Substitutions in a minibinder against lipoprotein LpqN

The target is lipoprotein LpqN from Intrasporangium, possibly a single domain of it.

Target sequence: MPVDAADAVLGRSGTYSVLPPAGWGEATDAVGAVPGIDLVLMSSEKAAGFNTNLVIHVAPGDAALLATELATGREELADLGRTVSDAPGVTVGGVRATGFTTSFSQQGVEVVARSYGVHHDSHVYLLTLSSGTTASTQAAADFAEILESWTWT

Starting binder sequence: DDDDDDDDEDEATGLLFRILFSIYIAFMAANGYSPEEIYEHYEDMLAAYRRFRRERRRRRRERREERR

Predicted starting complex, target first:
């Protein structure tokens, strides 16, 4: 029953919508006109010193481009000396996606980022979920809630 | 001339750049930075990323030449 669409937020591309979890809001306009940024959702309160957030980039592309970008991205992270590990697979709007996790220190806060690439129609989507490391279980739960609401338009 | 013309190679935005920028953008937005300040940071990060990619390509070529 699609009665909750009134609270849904639309990506700038117009190709999908999601429902932000409780305590989250859309922050896409805060980034201004940065190319490629399609949607920014952010928790309003810090957890483990960091606002949990999801940033979605969209660009034209096909499955081969996606595969190349994912492989190149892992190599570039390794070249920077970053730890990269596999992330659990997810489904985005019926599309299976694999991803990887890396971690950073940001101004004294340990942050973990989980990134997933998705190809749908003529676009490639990069979803990056970031949280404080000790808040990552709740971040994963919130991410799952967002993905369950994902609707292609 | 050819240093700044990356359109064919950068048609798809680099994954590393998008991950790193995603983290910084959330931090900046949460700490009250203006969209203009965020855009300036984006430009700085993009320039740094482009330098990183050029250096990485050069190092990979050097390794191939050393293998004989």
């Amino acid at each position: 029953m699609p009665v909750d669409a009134a609270d849904a937020v639309l990506g700038r591309s117009g190709t999908y919508s999601v429902l932000p979890p409780a305590g989250w809001g859309e922050a896409t306009d805060a980034v201004g006109a940065v190319p490629g940024i399609d949607l920014v959702l952010m928790s309003s309160e810090k957890a483990a010193g960091f606002n949990t957030n999801l940033v979605i980039h969209v660009a034209p592309g096909d499955a081969a481009l996606l595969a190349t970008e994912l492989a190149t991205g892992r190599e570039e992270l390794a070249d920077l000396g970053r730890t990269v590990s596999d992330a659990p697979g997810v489904t985005v709007g019926g599309v299976r996606a694999t991803g990887f996790t890396t971690s950073f220190s940001q101004q004294g806060v340990e942050v973990v980022a989980r990134s997933y690439g998705v190809h749908h129609d003529s676009h490639v989507y990069l979803l990056t979920l970031s949280s404080g490391t000790t808040a990552s279980t709740q971040a994963a739960a919130d991410f799952a809630e967002i993905l369950e609401s994902w609707t292609w338009t | 001339d050819d240093d700044d013309d990356d359109d064919d190679e950068d048609e798809a935005t680099g994954l590393l750049f998008r991950i790193l920028f995603s983290i910084y953008i959330a931090f900046m937005a949460a700490n009250g930075y203006s969209p203009e300040e965020i855009y300036e940071h984006y430009e700085d990060m993009l320039a740094a990323y482009r330098r990183f990619r050029r250096e990485r390509r050069r190092r990979r070529r050097e390794r191939r030449e050393e293998r004989r």

All structures and binding effects described here are predicted by computation, and none is measured.

Trial 1. Leu15→Arg + Leu16→Lys + Ile23→Thr alters the binder's first helix. Leu15 rests against target Leu70, Gly73, Phe100 and Leu126, Leu16 against Glu76, Leu77 and Leu80, and Ile23 against Phe104 and Ala113. The combination is predicted to be damaging, so the start remains the working design. Arg15 and Lys16 turn to salt bridges with target Glu69 and Glu76, while Thr23 keeps only Phe104. Surface charge pairs probably cannot repay the lost nonpolar packing.

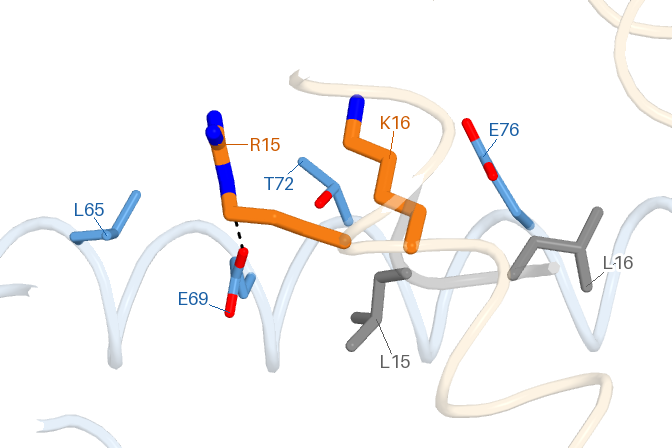
Leu15→Arg + Leu16→Lys near target Leu65, Glu69, Thr72 and Glu76, with the old binder overlaid on the new pose, old side chains gray, new ones orange and target residues blue. Throughout, dashed lines are the polar contacts of just the one model drawn; only those that persist from model to model count as bonds in the text.

Trial 2. Ala29→Ile enlarges a first-helix residue that only grazes target Ala30 and Met42. The variant ranks higher and becomes the working design. Ile29 makes fuller contact with both, suggesting that it fills nonpolar space that alanine leaves open.

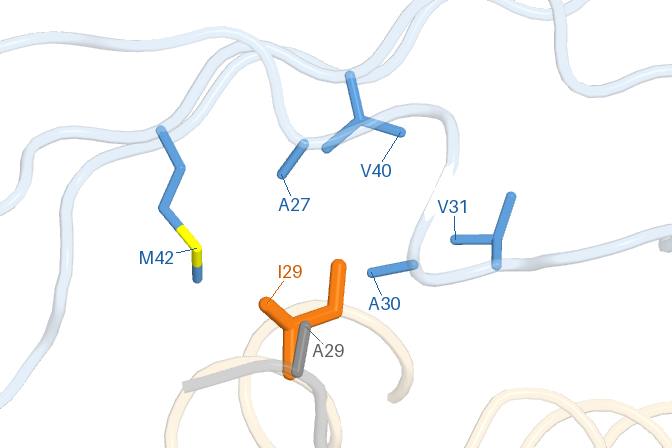
Ala29→Ile beside target Ala30, Val31, Val40 and Met42.

Trial 3. Ala26→Tyr replaces a small first-helix residue touching target Phe50. It is predicted to be tolerated, with no clear gain, and is not kept. Tyr26 reaches target Met42, Phe50 and Asn51 and hydrogen-bonds to the side chain and backbone of Asn51. Binder Ile29 loses Met42, however, which may offset the new contacts.

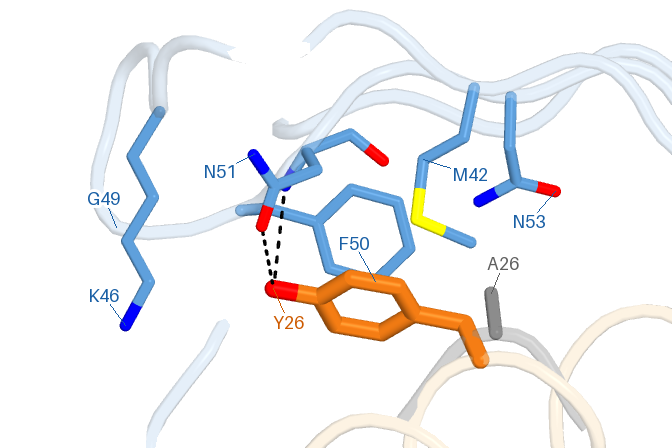
Ala26→Tyr among target Met42, Phe50, Asn51 and Asn53.

Trial 4. In Ser22→Leu + Ala26→Val + Phe52→Trp, the old residues touch target Val55 and Thr128, Phe50, and Glu76 and Leu80, respectively. The variant ranks lower and is dropped. Leu22 trades Thr128 for Ile37, Val26 meets Met42 and Asn53, and Trp52 adds Asp79, while binder Ile38 loses target Val31. The extra bulk may disturb the seating of the helices, though no one substitution can be blamed.

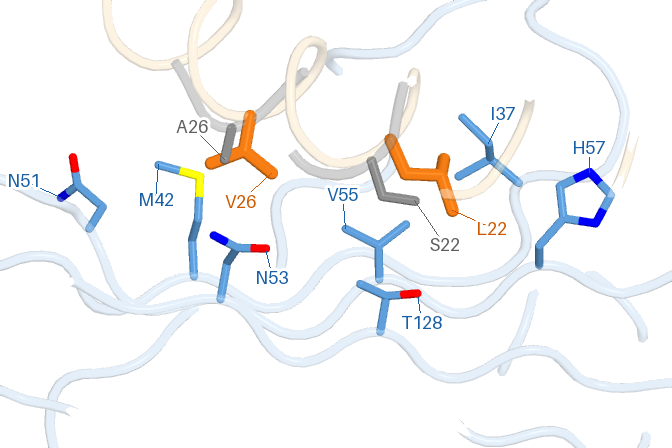
Ser22→Leu + Ala26→Val near target Ile37, Met42, Asn53, Val55 and Thr128.

Trial 5. Arg60→Asn changes a second-helix residue that forms a salt bridge with target Glu75. The ranking is essentially unchanged, and the working design keeps arginine. Asn60 has no lasting contact with the target, so this bridge seems to contribute little, as is common for charge pairs exposed to water.

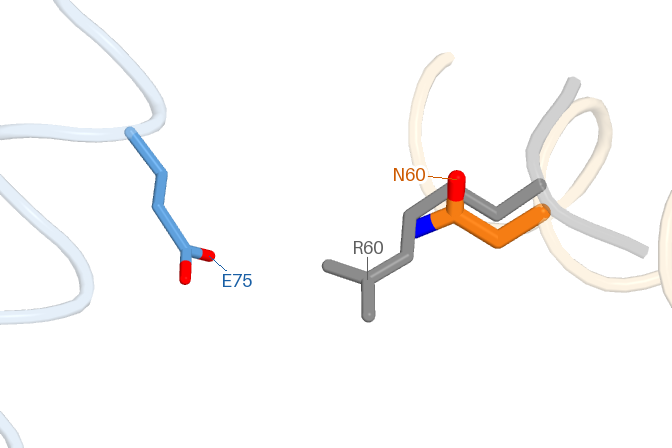
Arg60→Asn with target Glu75.

Trial 6. Phe21→Ser + Tyr49→Gln + Arg56→Pro spans both helices. Phe21 covers target Val34 and Ile37, Tyr49 hydrogen-bonds to Glu76, and Arg56 pairs with Glu75 and Asp79. The set is predicted to be damaging and is discarded. Ser21 only brushes target His57, and neither Gln49 nor Pro56 holds a contact. Lost packing, lost polar bonds and a proline within a helix could each contribute.

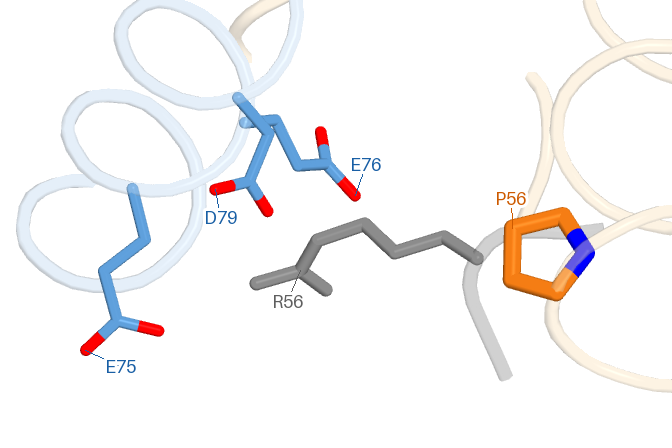
Arg56→Pro opposite target Glu75, Glu76 and Asp79.

Trial 7. Leu15→Pro + Arg18→His + Asn31→Leu runs along the first helix. Leu15 sits among target Glu69, Leu70, Gly73, Phe100 and Leu126, Arg18 lies against His57 and Leu126, and Asn31 skims Gln107. These changes are predicted to be tolerated but are not adopted. Each new residue keeps its predecessor's partners. Proline probably fits because it is nonpolar and near the start of the helix, where it disrupts little backbone hydrogen bonding.

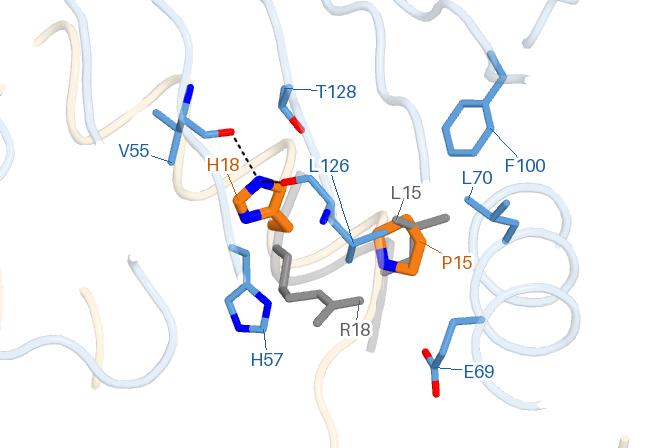
Leu15→Pro + Arg18→His against target His57, Glu69, Leu70, Phe100 and Leu126.

Trial 8. Ala26→Ser + Tyr42→Asp replaces the alanine beside target Phe50 and a second-helix tyrosine lying on target Val34 and Pro35. The pair ranks lower and is not kept. Ser26 hydrogen-bonds to Asn53, and Asp42 retains only Val34. Putting a short, charged side chain against a nonpolar loop is a plausible cost, although the serine may share responsibility.

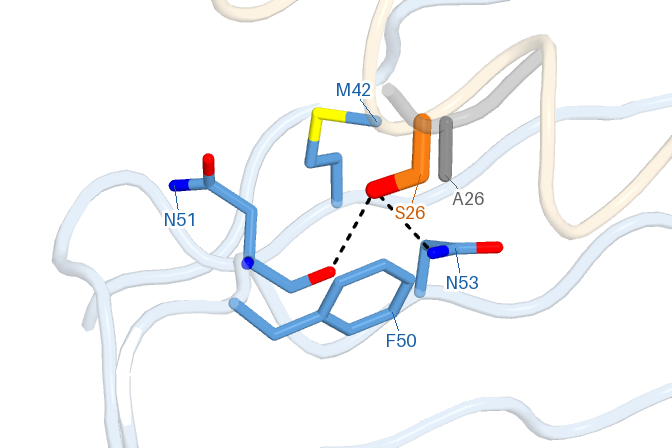
Ala26→Ser near target Met42, Phe50, Asn51 and Asn53.

Trial 9. Leu16→Asn + Ile29→Glu changes the residues that contact target Glu76, Leu77 and Leu80, and target Ala30 and Met42, respectively. The prediction is that this is damaging, and the working design stands. Asn16 hydrogen-bonds to Glu76 but loses Leu80. Glu29 bonds to the backbone of Ala30 but lies close to the like charge of target Asp29. Both sites appear to value nonpolar contact over an added hydrogen bond.

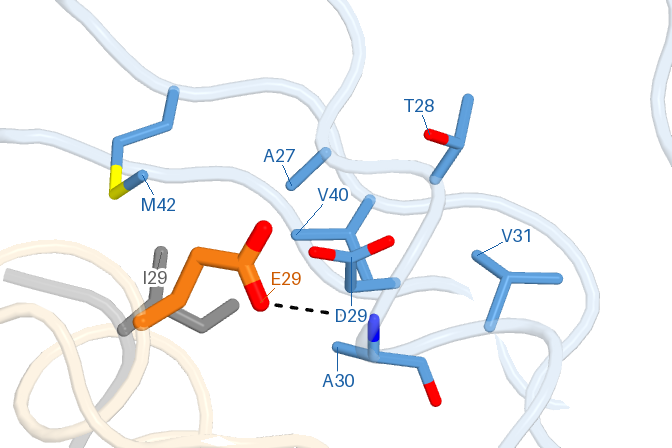
Ile29→Glu near target Ala27, Asp29, Ala30 and Met42.

Trial 10. Leu15→Val + Tyr24→Phe shortens the leucine at the target's Leu70 and Leu126 patch and removes the hydroxyl from a ring touching target Gln106. The pair is predicted to be advantageous, and both substitutions enter the working design. Val15 keeps all the leucine's partners except Phe100, and Phe24 still meets Gln106. The contacts do not explain the gain or show which substitution supplies it.

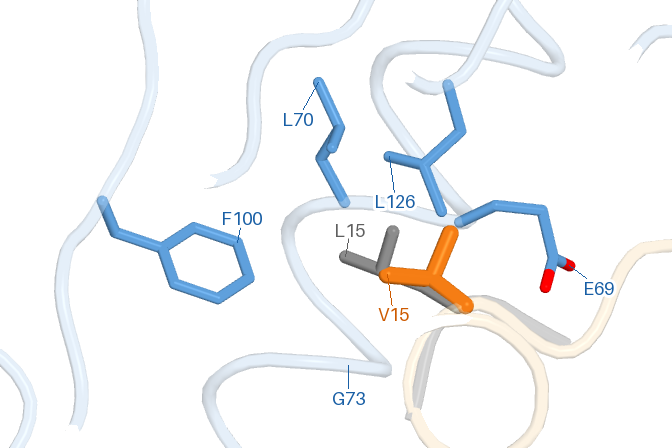
Leu15→Val among target Glu69, Leu70, Gly73, Phe100 and Leu126.

Trial 11. In Phe27→Leu + Ala30→Ser + Tyr49→Arg, Phe27 starts against target Gln106 and Gln107, Ala30 lightly touches Met42 and Asn51, and Tyr49 hydrogen-bonds to Glu76. This variant ranks far lower and is discarded. Leu27 exchanges Gln107 for Phe50, Ser30 bonds to Asn51, and Arg49 forms a salt bridge with Glu76. Binder Phe21 also loses target Ile37. Removing the aromatic rings may loosen the fit, but the contacts hardly account for so large a drop.

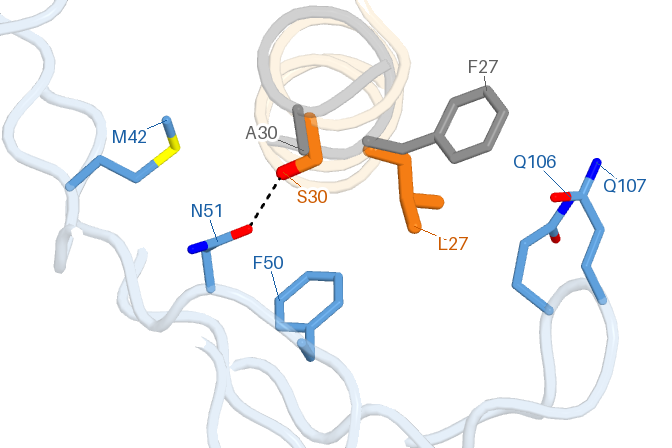
Phe27→Leu + Ala30→Ser near target Phe50, Asn51, Gln106 and Gln107.

Trial 12. Ala12→Arg + Ala26→Tyr + Ala30→Lys enlarges three alanines. Ala12, in the loop before the first helix, has no regular partner, Ala26 touches target Phe50, and Ala30 grazes Met42 and Asn51. The result ranks higher, and all three join the working design. Arg12 lies along target Leu65, forms a salt bridge with Glu69 and hydrogen-bonds to the Pro60 backbone. Tyr26 contacts Met42, Phe50 and Asn53 and bonds to Asn51. Lys30 also bonds to Asn51, despite the nearby positive charge of target Lys46. Because Tyr26 alone was neutral earlier, Arg12's new foothold is a plausible source of the gain, though the three may act together.

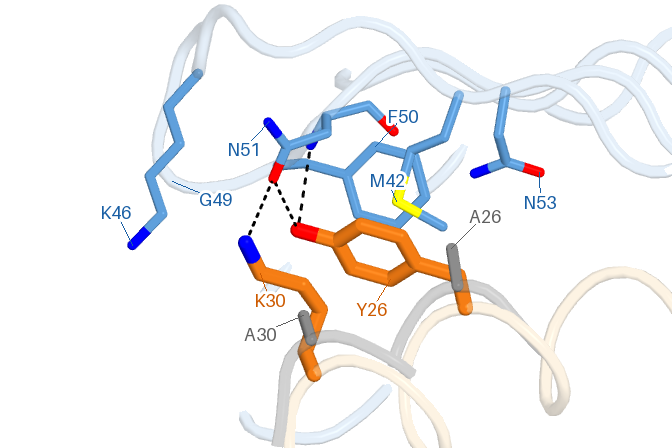
Ala26→Tyr + Ala30→Lys beside target Met42, Lys46, Phe50, Asn51 and Asn53.

Trial 13. Glu9→Leu + Phe24→Lys + Tyr39→Leu alters a loop residue with no steady partner, a ring that now only skims target Gln106, and a second-helix tyrosine on target Ala33, Val34 and Pro35. The set is predicted to be tolerated and is not carried forward. Leu9 stays free, Lys24 remains marginal, and Leu39 keeps only Val34. These positions appear peripheral enough to accept quite different side chains.

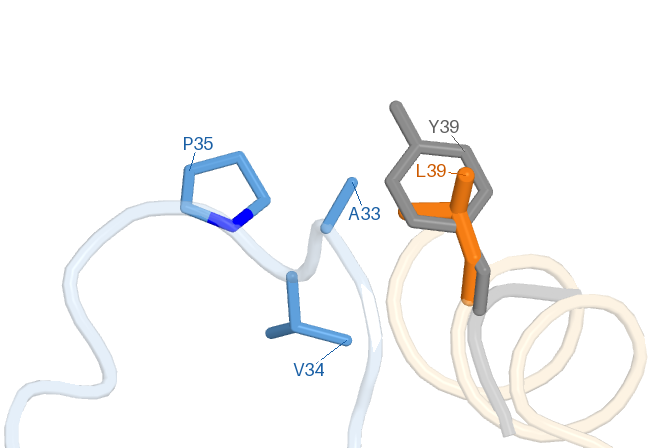
Tyr39→Leu over target Ala33, Val34 and Pro35.

Trial 14. Ile25→Gln + Pro35→Asp + Arg56→Glu again involves both helices. Ile25 nestles against target Val31 and Ile37, binder Pro35 brushes the stretch from target Asp29 to Gly32, and Arg56 pairs with Glu75, Glu76 and Asp79. The variant ranks lower and is set aside. Gln25 touches only Ala30, Asp35 stays at the margin, and Glu56 faces the like charge of Asp79. Lost nonpolar contact and charge repulsion are both likely costs.

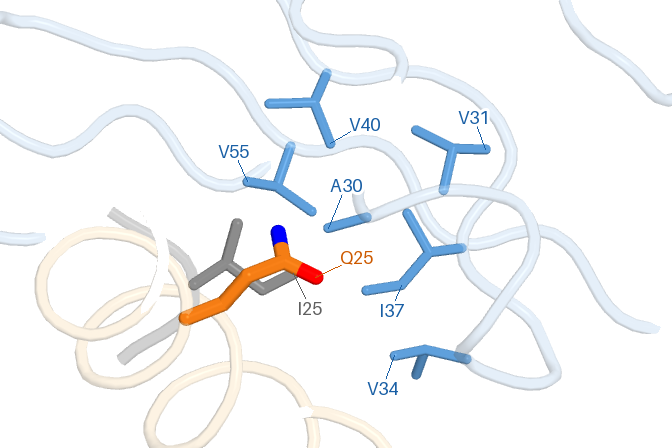
Ile25→Gln near target Ala30, Val31, Val34 and Ile37.

Trial 15. Tyr26→Leu + Asn31→Glu + Tyr42→Ile replaces the tyrosine bonded to target Asn51, an asparagine skimming Gln107, and the tyrosine on Val34 and Pro35. It is predicted to be strongly damaging and is dropped. The binder shifts on the target. Leu26 moves toward Val31 and Val40 and loses Asn51, Glu31 pairs with Lys46, and Ile42 has no lasting contact. Binder Arg12 also loses target Pro60 and Leu65, suggesting that the disturbance spreads along the helix.

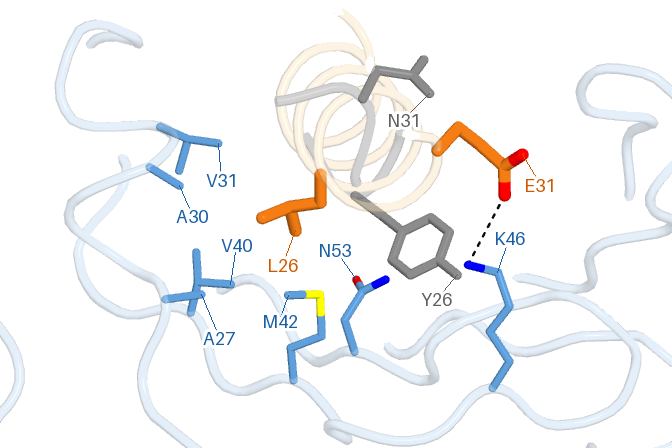
Tyr26→Leu + Asn31→Glu near target Val31, Val40, Met42, Lys46 and Asn53.

Trial 16. In Thr13→Lys + Ile23→Ser + Ile25→Tyr, the loop residue Thr13 lightly touches target His57 and Glu69, Ile23 meets Phe104 and Ala113, and Ile25 meets Val31 and Ile37. The design ranks much lower and is not kept. Lys13 bonds to the target's Pro60 backbone, while binder Arg12 loses that bond along with Leu65 and Glu69. Ser23 gives up Ala113 and bonds to Gln106, and Tyr25 loses Val31. Displacement of Arg12 and poorer packing at the former isoleucine sites may both matter.

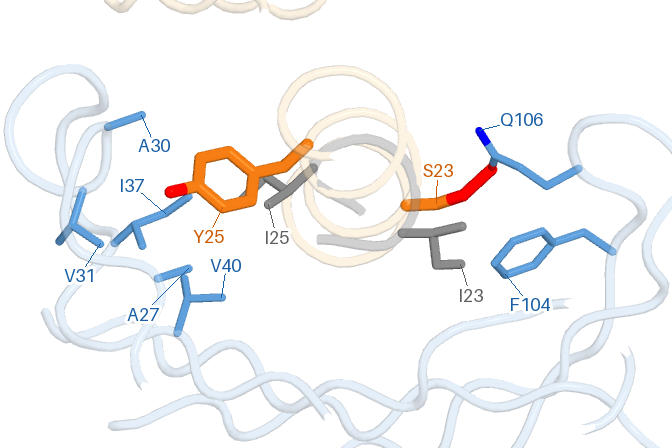
Ile23→Ser + Ile25→Tyr near target Val31, Ile37, Val40, Phe104 and Gln106.

Trial 17. Arg18→Lys changes a residue that lies along target His57 and Leu126 and now forms a salt bridge with Glu69. It is predicted to be tolerated, and the working design retains arginine. Lys18 keeps the packing without the bridge. As with histidine earlier, covering His57 and Leu126 seems sufficient.

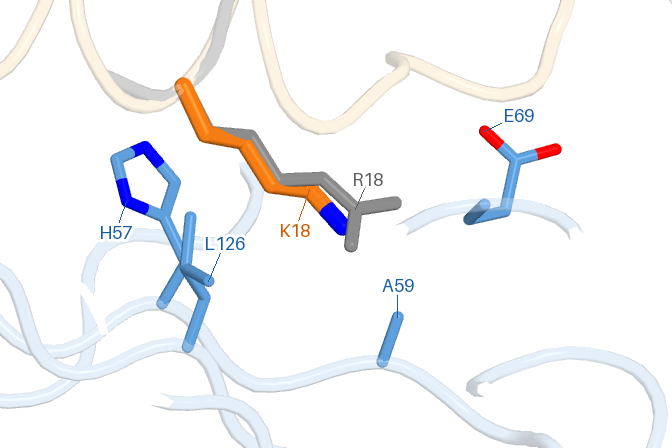
Arg18→Lys beside target His57, Glu69 and Leu126.

Trial 18. Leu16→His + Ile25→Asp + Tyr49→Leu replaces the leucine at target Glu76, Leu77 and Leu80, the isoleucine at Val31 and Ile37, and the tyrosine bonded to Glu76. The combination is predicted to be severely damaging and is discarded. No reliable bound arrangement emerges, so new contacts cannot be assigned. Polar groups at both nonpolar sites are a likely cause, perhaps compounded by the lost tyrosine.

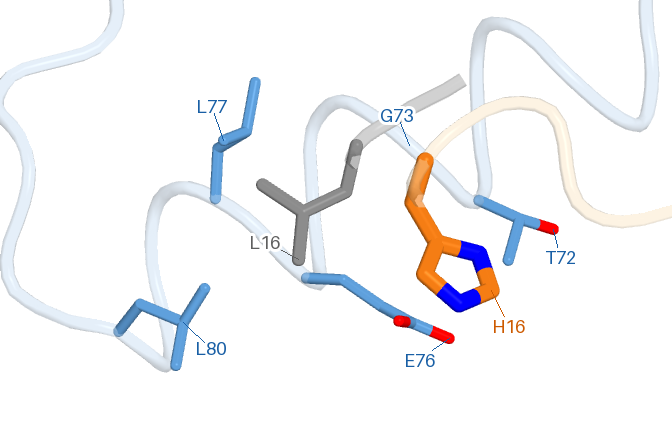
Leu16→His with target Gly73, Glu76, Leu77 and Leu80.

The best design overall is the one from trial 12, carrying Ala12→Arg + Leu15→Val + Tyr24→Phe + Ala26→Tyr + Ala29→Ile + Ala30→Lys. It ranks far higher than the start, and its interface is predicted with confidence.

Final binder sequence: DDDDDDDDEDERTGVLFRILFSIFIYFMIKNGYSPEEIYEHYEDMLAAYRRFRRERRRRRRERREERR

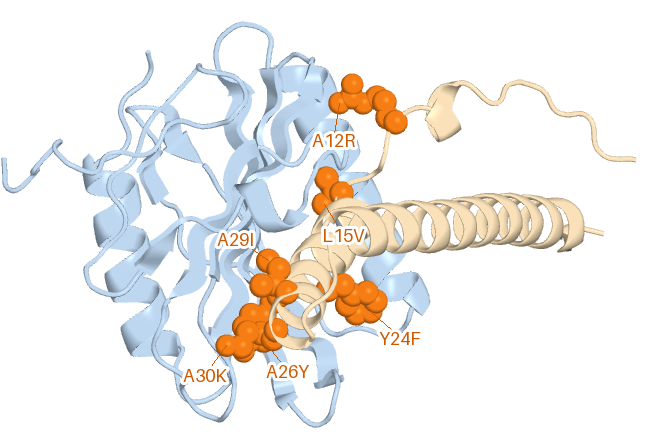
The final complex, with the target pale blue, the binder pale orange and the side chains that differ from the start as orange spheres.

The predictions favor a binder whose first helix presents a largely nonpolar face to LpqN. Binder Val15 and Leu16 meet the target helix bearing Leu70, Leu77 and Leu80, Ile19 and Ile23 meet Phe100 and Phe104, and Phe21 and Ile25 cover Val31, Val34 and Ile37. Ile29, against target Ala30 and Met42, is the only gain traced to a single substitution. Position 15 accepts several nonpolar shapes. The favored design keeps a small Ser22 against target Val55 and Thr128, and aromatic rings at 26, 27 and 42, with Tyr26 and Lys30 hydrogen-bonding to target Asn51.

Around this face, the predictions favor partners for the target's acidic side chains: Arg12 at Glu69, Tyr49 and Arg53 at Glu76, and Arg56 at Glu75, Glu76 and Asp79. Binder positions 9, 18, 24, 39 and 60 appear more permissive. Most of this evidence comes from combined substitutions, so individual assignments remain inferences. The predictions argue against polar replacements at 16, 21, 23, 25 and 29, against acidic residues near target Asp29 or Asp79, and against trading nonpolar packing for an extra salt bridge or hydrogen bond.